Mutations in a helical minibinder against Mycobacterium tuberculosis SSB

The target was the SSB domain of the Mycobacterium tuberculosis single-stranded DNA-binding protein: MAGDTTITIVGNLTADPELRFTPSGAAVANFTVASTPRIYDRQTGEWKDGEALFLRCNIWREAAENVAESLTRGARVIVSGRLKQRSFETREGEKRTVIEVEVDEIGPSL

The starting design was a 78-residue minibinder: ERREREERIFENFRRSMRNFMEAMDELEELQEEEEERGGKRKGKRADEIYERFERREEEYERTEKEMIDYWLRYYRRR

The binder's two helices lay across the target's strands and neighbouring loops. The site offered nonpolar surface around target Phe88 and Val98, and around target Phe54, Ala34 and Thr14. It was also rich in arginine, including Arg20, Arg56, Arg73, Arg86, Arg91 and Arg96, with an acidic patch at Asp16 and Glu18. All structures and effects on binding were computed predictions, and none was measured. Each trial mutated the best design so far, called the reference, and was compared with it.

Trial 1, F10S+Q31R+E54Y+E57W, left predicted binding about the same. Binder Ser10 gave up the phenylalanine's packing against target Arg73, and binder Arg31 hydrogen-bonded to the target backbone at Ser87 instead of Glu89. Binder Tyr54 and Trp57 replaced salt bridges to target Arg91 and Arg96 with packing against the same residues, so the exchanges may have balanced out. The starting design remained the reference.

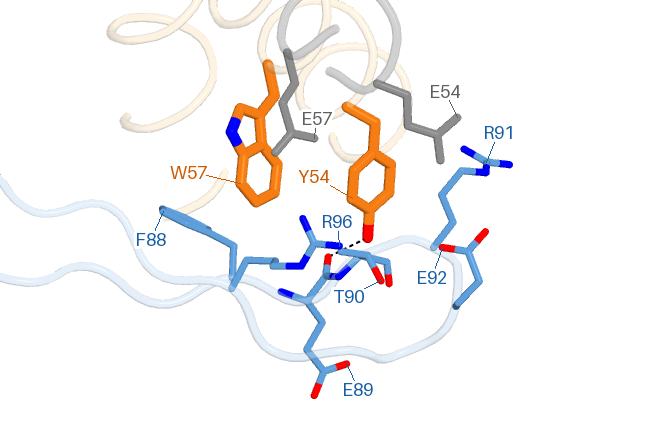
E54Y and E57W near target Glu89, Thr90, Arg91 and Arg96, with old side chains in gray, new ones in orange and target residues in blue. Each close-up shows one of several predicted models, with close polar atoms joined by dashes; only those that persist from model to model count as bonds in the text.

In trial 2, Q31N+R76A brought no clear predicted change. The shorter amide of binder Asn31 still reached the backbone of target Glu89, while binder Ala76 only grazed target Asp49, where the arginine had rested. Neither longer side chain seemed essential.

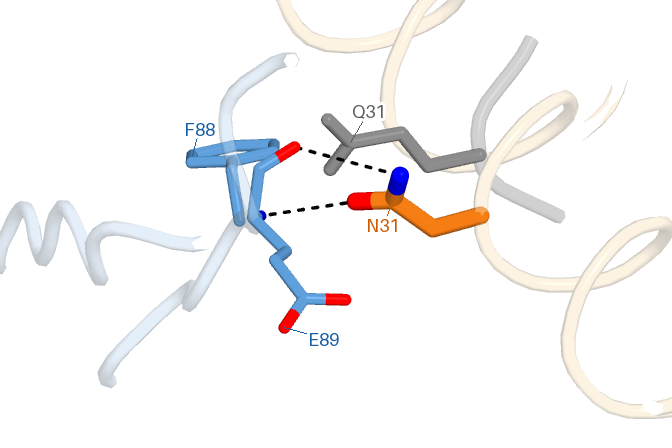
Q31N beside target Phe88 and Glu89.

Trial 3 combined E51D+W71F+Y75M+R76A, and the prediction held level. Binder Asp51 formed a salt bridge with target Arg91, while binder Met75 and Ala76 made little or no contact. Binder Phe71 covered target Asn12, Thr14, Ala34 and Phe54 as the tryptophan had, suggesting that a single ring was enough for this patch.

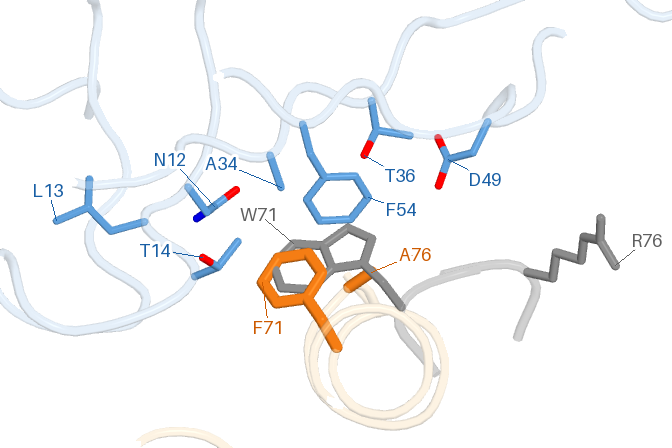
W71F and R76A with target Asn12, Thr14, Ala34, Asp49 and Phe54.

R14L+M17L, in trial 4, produced neither a predicted gain nor a loss. Binder Arg14 had bonded to the backbone of target Asp16 and paired with target Glu18, whereas the leucine kept only the packing against target Ala15. Binder Leu17 stayed marginal, like the methionine. New contacts from binder Arg77 to target Thr36 and Arg38 may have offset the missing polar bonds.

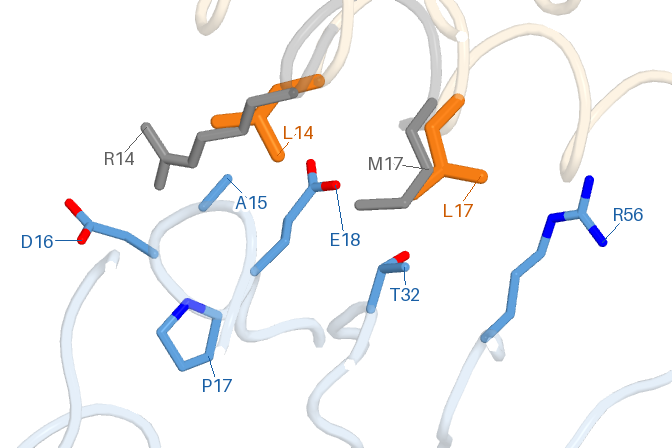
R14L and M17L near target Ala15, Asp16, Glu18 and Thr32.

Trial 5, E51D+Y75M, was predicted to be neutral. Binder Asp51 again paired with target Arg91, as did binder Asp47, and binder Met75 merely brushed target Arg73. Exposed salt bridges compete with water, which may be why adding them made so little difference.

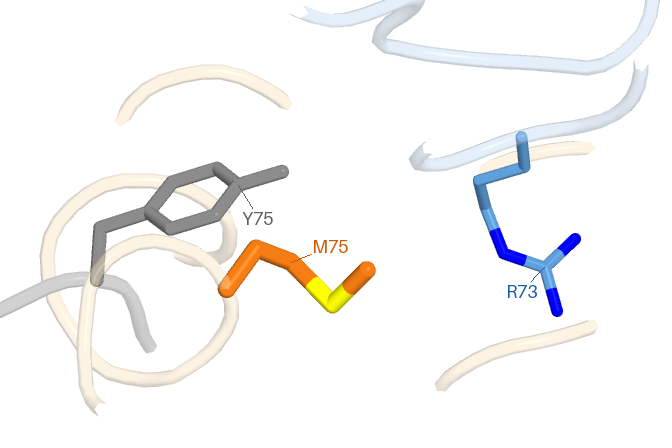
Y75M near target Arg73, with the old binder laid onto the new pose.

With E54H+I68V in trial 6, predicted binding was essentially unchanged. Binder His54 had no lasting contact, losing both the glutamate's attraction to target Arg91 and its likely repulsion from target Glu92. The smaller Val68 of the binder still met target Phe54. None of the mutations up to this point was carried forward.

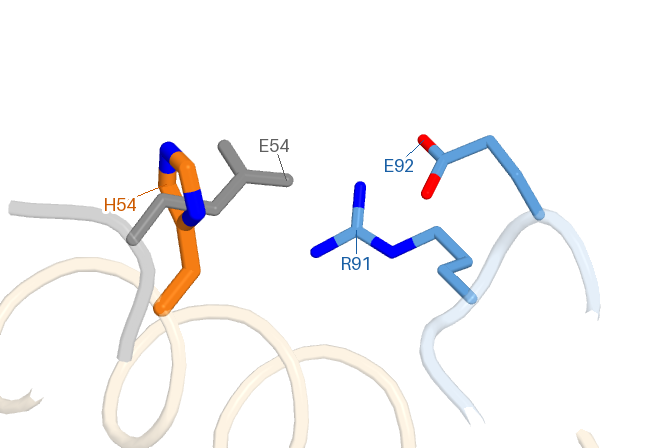
E54H with target Arg91 and Glu92.

Trial 7, M21N+W71F, gave a predicted gain and became the reference. Binder Met21 had simply rested against target Arg56, whereas Asn21 hydrogen-bonded to both Asn30 and Arg56 of the target. An amide can donate and accept hydrogen bonds, which plausibly suited this polar spot. Binder Phe71 kept the tryptophan's partners, and binder Phe53 gained packing against target Arg96. Since W71F had been part of a neutral set in trial 3, Asn21 was the likelier contributor, but it was never tested alone.

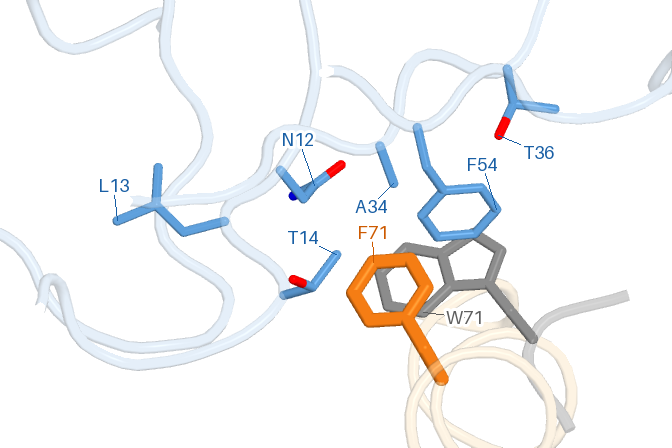
W71F among target Asn12, Thr14, Ala34 and Phe54.

In trial 8, F10E+M24K+L27S+F71K caused a large predicted loss, and the binder could no longer be placed reliably. In the reference, binder Phe10 had lain against target Thr14, Ala15 and Arg73, binder Met24 and Leu27 against target Phe88, and binder Phe71 against the patch around target Phe54. Making them all polar or charged probably removed too much nonpolar contact, though no single mutation could be blamed.

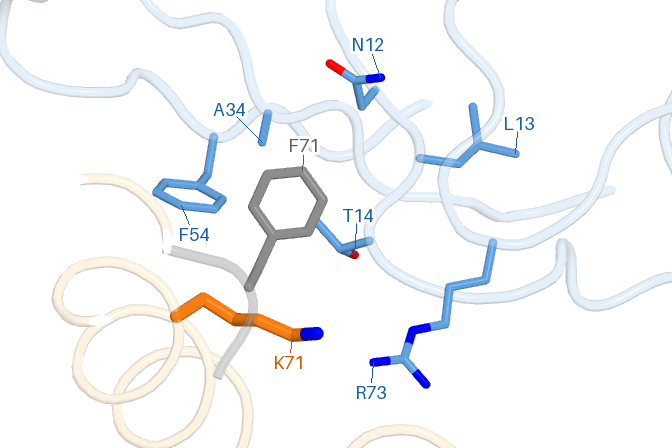
F71K with target Asn12, Thr14, Ala34 and Phe54.

M24E+Y60F followed in trial 9 and led to a predicted loss. Binder Glu24 paired with target Arg86 but gave up the methionine's packing against target Phe88 and Val98. Binder Phe60 still touched target Arg56, without the tyrosine's hydrogen bond. The new salt bridge apparently did not make up for what the pair removed, and binder Arg14 also lost its bridge to target Glu18.

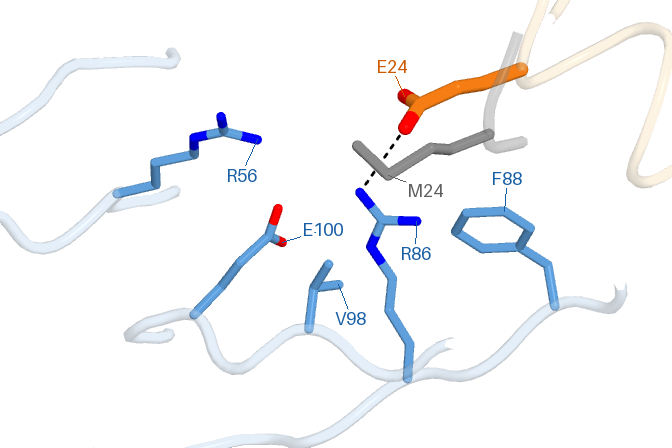
M24E among target Arg86, Phe88, Val98 and Glu100.

Trial 10, Q31E+R76A, made no appreciable difference to the prediction. Binder Glu31 preserved the hydrogen bond to the backbone of target Glu89 and leaned against target Phe88. Binder Ala76 lost a salt bridge to target Asp49, again suggesting that this contact mattered little. The trial 7 design stayed the reference.

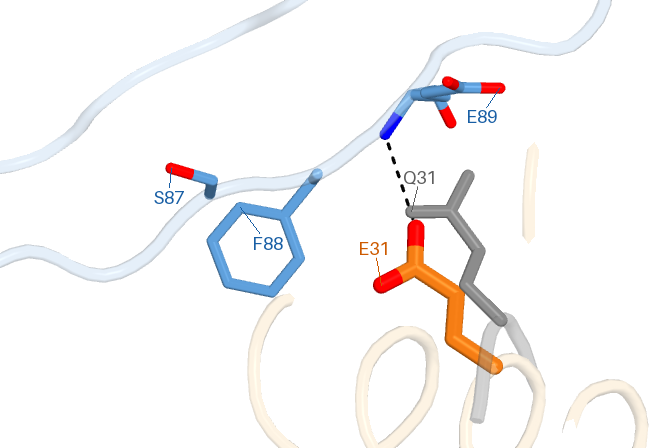
Q31E beside target Ser87, Phe88 and Glu89.

For trial 11, R41L+Y74W yielded a slight predicted gain, and both mutations were kept. Leu41, in the binder's loop, only skimmed target Arg91, and binder Trp74, like both replaced residues, had no stable contact. Binder Asp47 gained a salt bridge to target Arg91, but that had also appeared in neutral trials. The contacts did not explain this small gain.

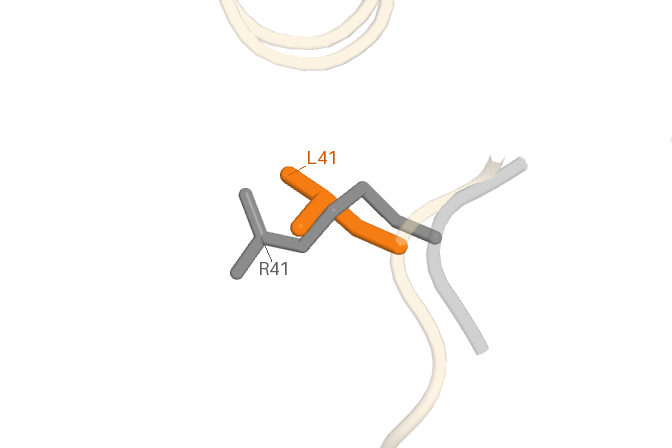
R41L, with no target residue close enough to be drawn.

Trial 12 introduced M24Y+D25E+Y50W+E57W, with a large predicted loss and no dependable bound structure. Binder Met24 had packed against target Phe88 and Val98, and binder Tyr50 against target Thr90 and Arg91. Binder Asp25 had paired with target Arg20 and Arg86, and binder Glu57 with target Arg96. Every replacement was larger, so crowding was a possible cause, although E57W had been tolerated in trial 1.

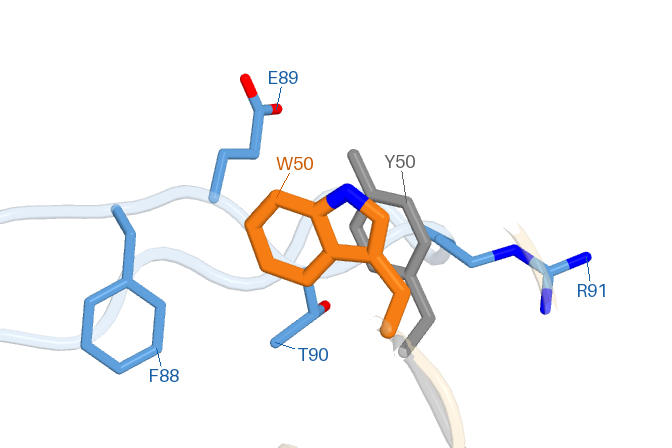
Y50W with target Phe88, Glu89, Thr90 and Arg91.

R14N+M24D+D47E+R76T, in trial 13, resulted in a large predicted loss. The binder's placement was too uncertain to read new contacts. Binder Arg14, Asp47 and Arg76 had formed salt bridges with target Glu18, Arg91 and Asp49, respectively. Positions 14 and 76 had accepted other replacements, so one reasonable suspect was the short, charged Asp24 where methionine had covered target Phe88 and Val98. Its effect was not isolated.

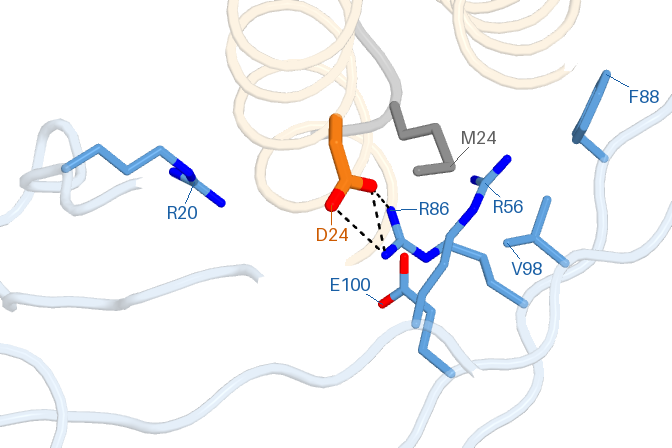
M24D with target Arg86, Phe88, Val98 and Glu100.

In trial 14, L41W+E54Y came out as a slight predicted loss. Binder Trp41 was as peripheral as the leucine, while binder Tyr54 kept contact with target Thr90 and added a bond to the backbone of target Arg91. Farther away, binder Asn21 exchanged its bond to target Arg56 for one to Arg86, and binder Met24 lost contact with target Val98. Those indirect shifts may have outweighed the new bond.

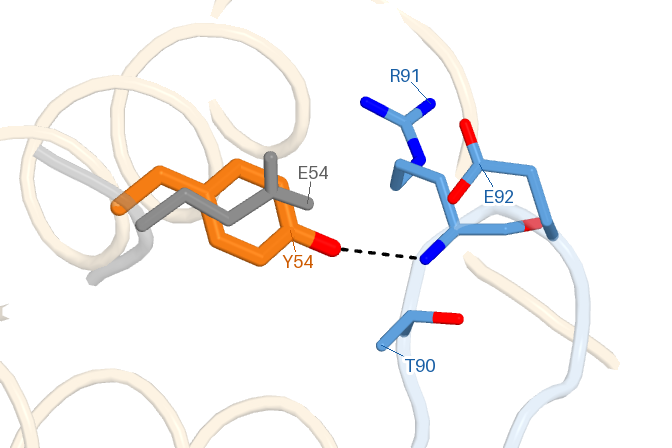
E54Y beside target Thr90, Arg91 and Glu92.

Trial 15, E26D+E51D, left the prediction where it was. Binder position 26 stayed out of the interface with either acid. Binder Asp51 once more formed a salt bridge with target Arg91 without evident benefit, and the trial 11 design remained the reference.

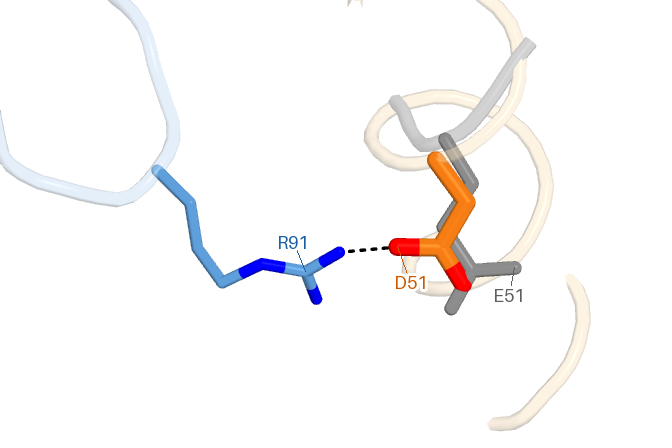
E51D and target Arg91.

The mutations of trial 16, R14D+Q31R+D47Q+R76H, brought a large predicted loss and left no trustworthy model of the complex. Binder Arg14 had sat against target Asp16 and paired with target Glu18, so an aspartate there could have been repelled. That would fit the tolerance of uncharged leucine in trial 4. However, the set also replaced the binder's salt-bridge partners for target Arg91 and Asp49, and the glutamine bonded to target Glu89, so the cause remained uncertain.

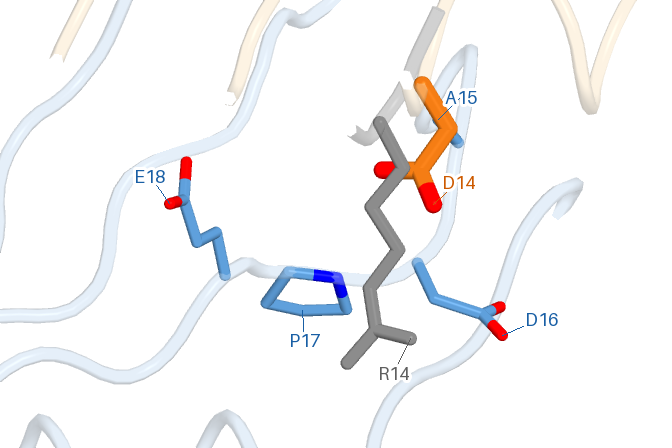
R14D with target Ala15, Asp16, Pro17 and Glu18.

Trial 17, I49V+E51D+D69K+L72K, produced a predicted gain and became the reference. Binder Asp51 paired with target Arg91, as it had in neutral trials. Binder Val49, Lys69 and Lys72 made no persistent contact, although Leu72 had touched target Phe54. Elsewhere, binder Met67 settled against target Phe54, binder Trp74 reached target Asn12, and binder Asp47 added a backbone hydrogen bond with target Arg91. A subtle repositioning of the second helix may have been responsible, but no one mutation could be credited.

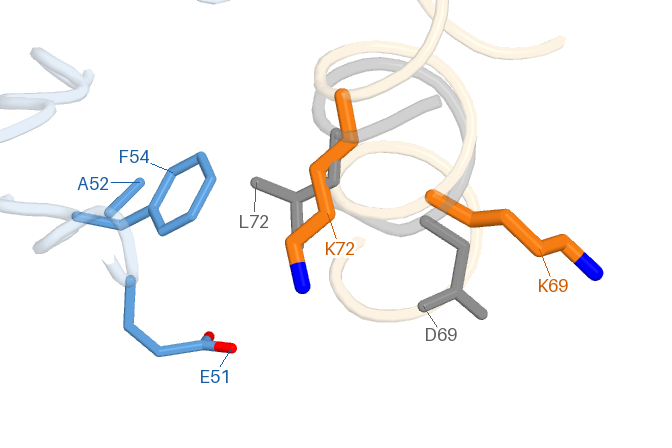
L72K and D69K with target Glu51, Ala52 and Phe54.

In trial 18, N21K+M24Q+V49I+Y60F was about even with the reference in predicted binding and was not kept. Binder Lys21 traded hydrogen bonds with target Asn30 and Arg56 for one with target Asn58 and a salt bridge with target Glu100, while approaching the like charge of target Arg86. Binder Gln24 lost target Val98 but stayed against Phe88 and bonded to Arg86. Binder Ile49 made no steady contact, and binder Phe60 again lacked the bond to target Arg56. The contrast with trial 9 suggested that an uncharged residue still touching target Phe88 was acceptable at binder position 24, though Lys21 may have compensated.

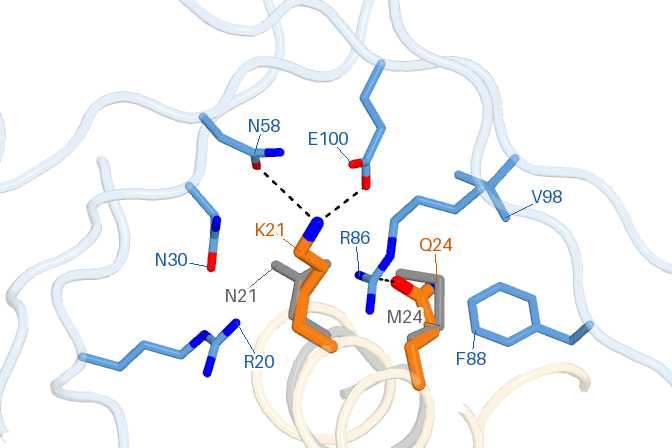
N21K and M24Q among target Asn30, Asn58, Arg86, Phe88 and Glu100.

The best design was that of trial 17, carrying M21N+R41L+I49V+E51D+D69K+W71F+L72K+Y74W. It showed a large predicted gain over the start, and its interface was modelled with moderate confidence. Its sequence was: ERREREERIFENFRRSMRNFNEAMDELEELQEEEEERGGKLKGKRADEVYDRFERREEEYERTEKEMIKYFKRWYRRR

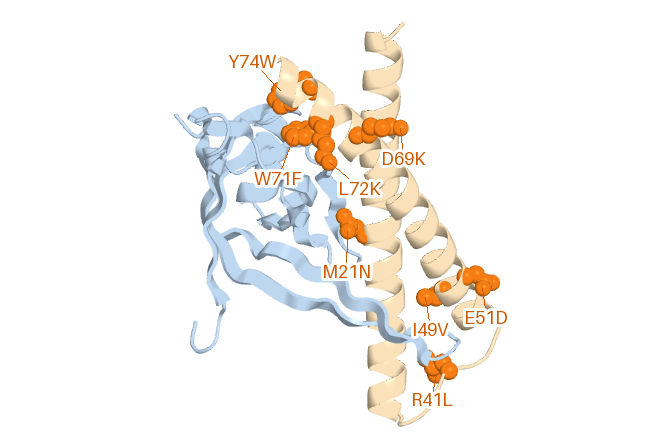
The whole final complex, with the target in pale blue, the binder in pale orange and side chains that differ from the start as orange spheres.

Overall, the predictions favored a binder that covered both nonpolar patches. Binder Met24, Leu27 and Phe53 gathered around target Phe88, while binder Met67, Ile68 and an aromatic residue at 71 covered target Phe54. Between the patches, they favored hydrogen-bonding side chains, with binder Asn21 facing target Asn30 and Arg56. Complementary charges lined the site: binder Arg14 and Arg18 met the acidic patch, and binder Asp25, Glu28, Asp47, Asp51 and Glu57 met target arginines. Extra salt bridges to target Arg91 were not enough for a predicted gain, and binder positions 31 and 76 tolerated some variation.

The predictions argued against a charged or bulky aromatic residue at binder position 24, an acid at position 14, and making several nonpolar contact residues polar at once. Each of those warnings came from combined mutations, so they applied more firmly to the sets tried than to any single residue.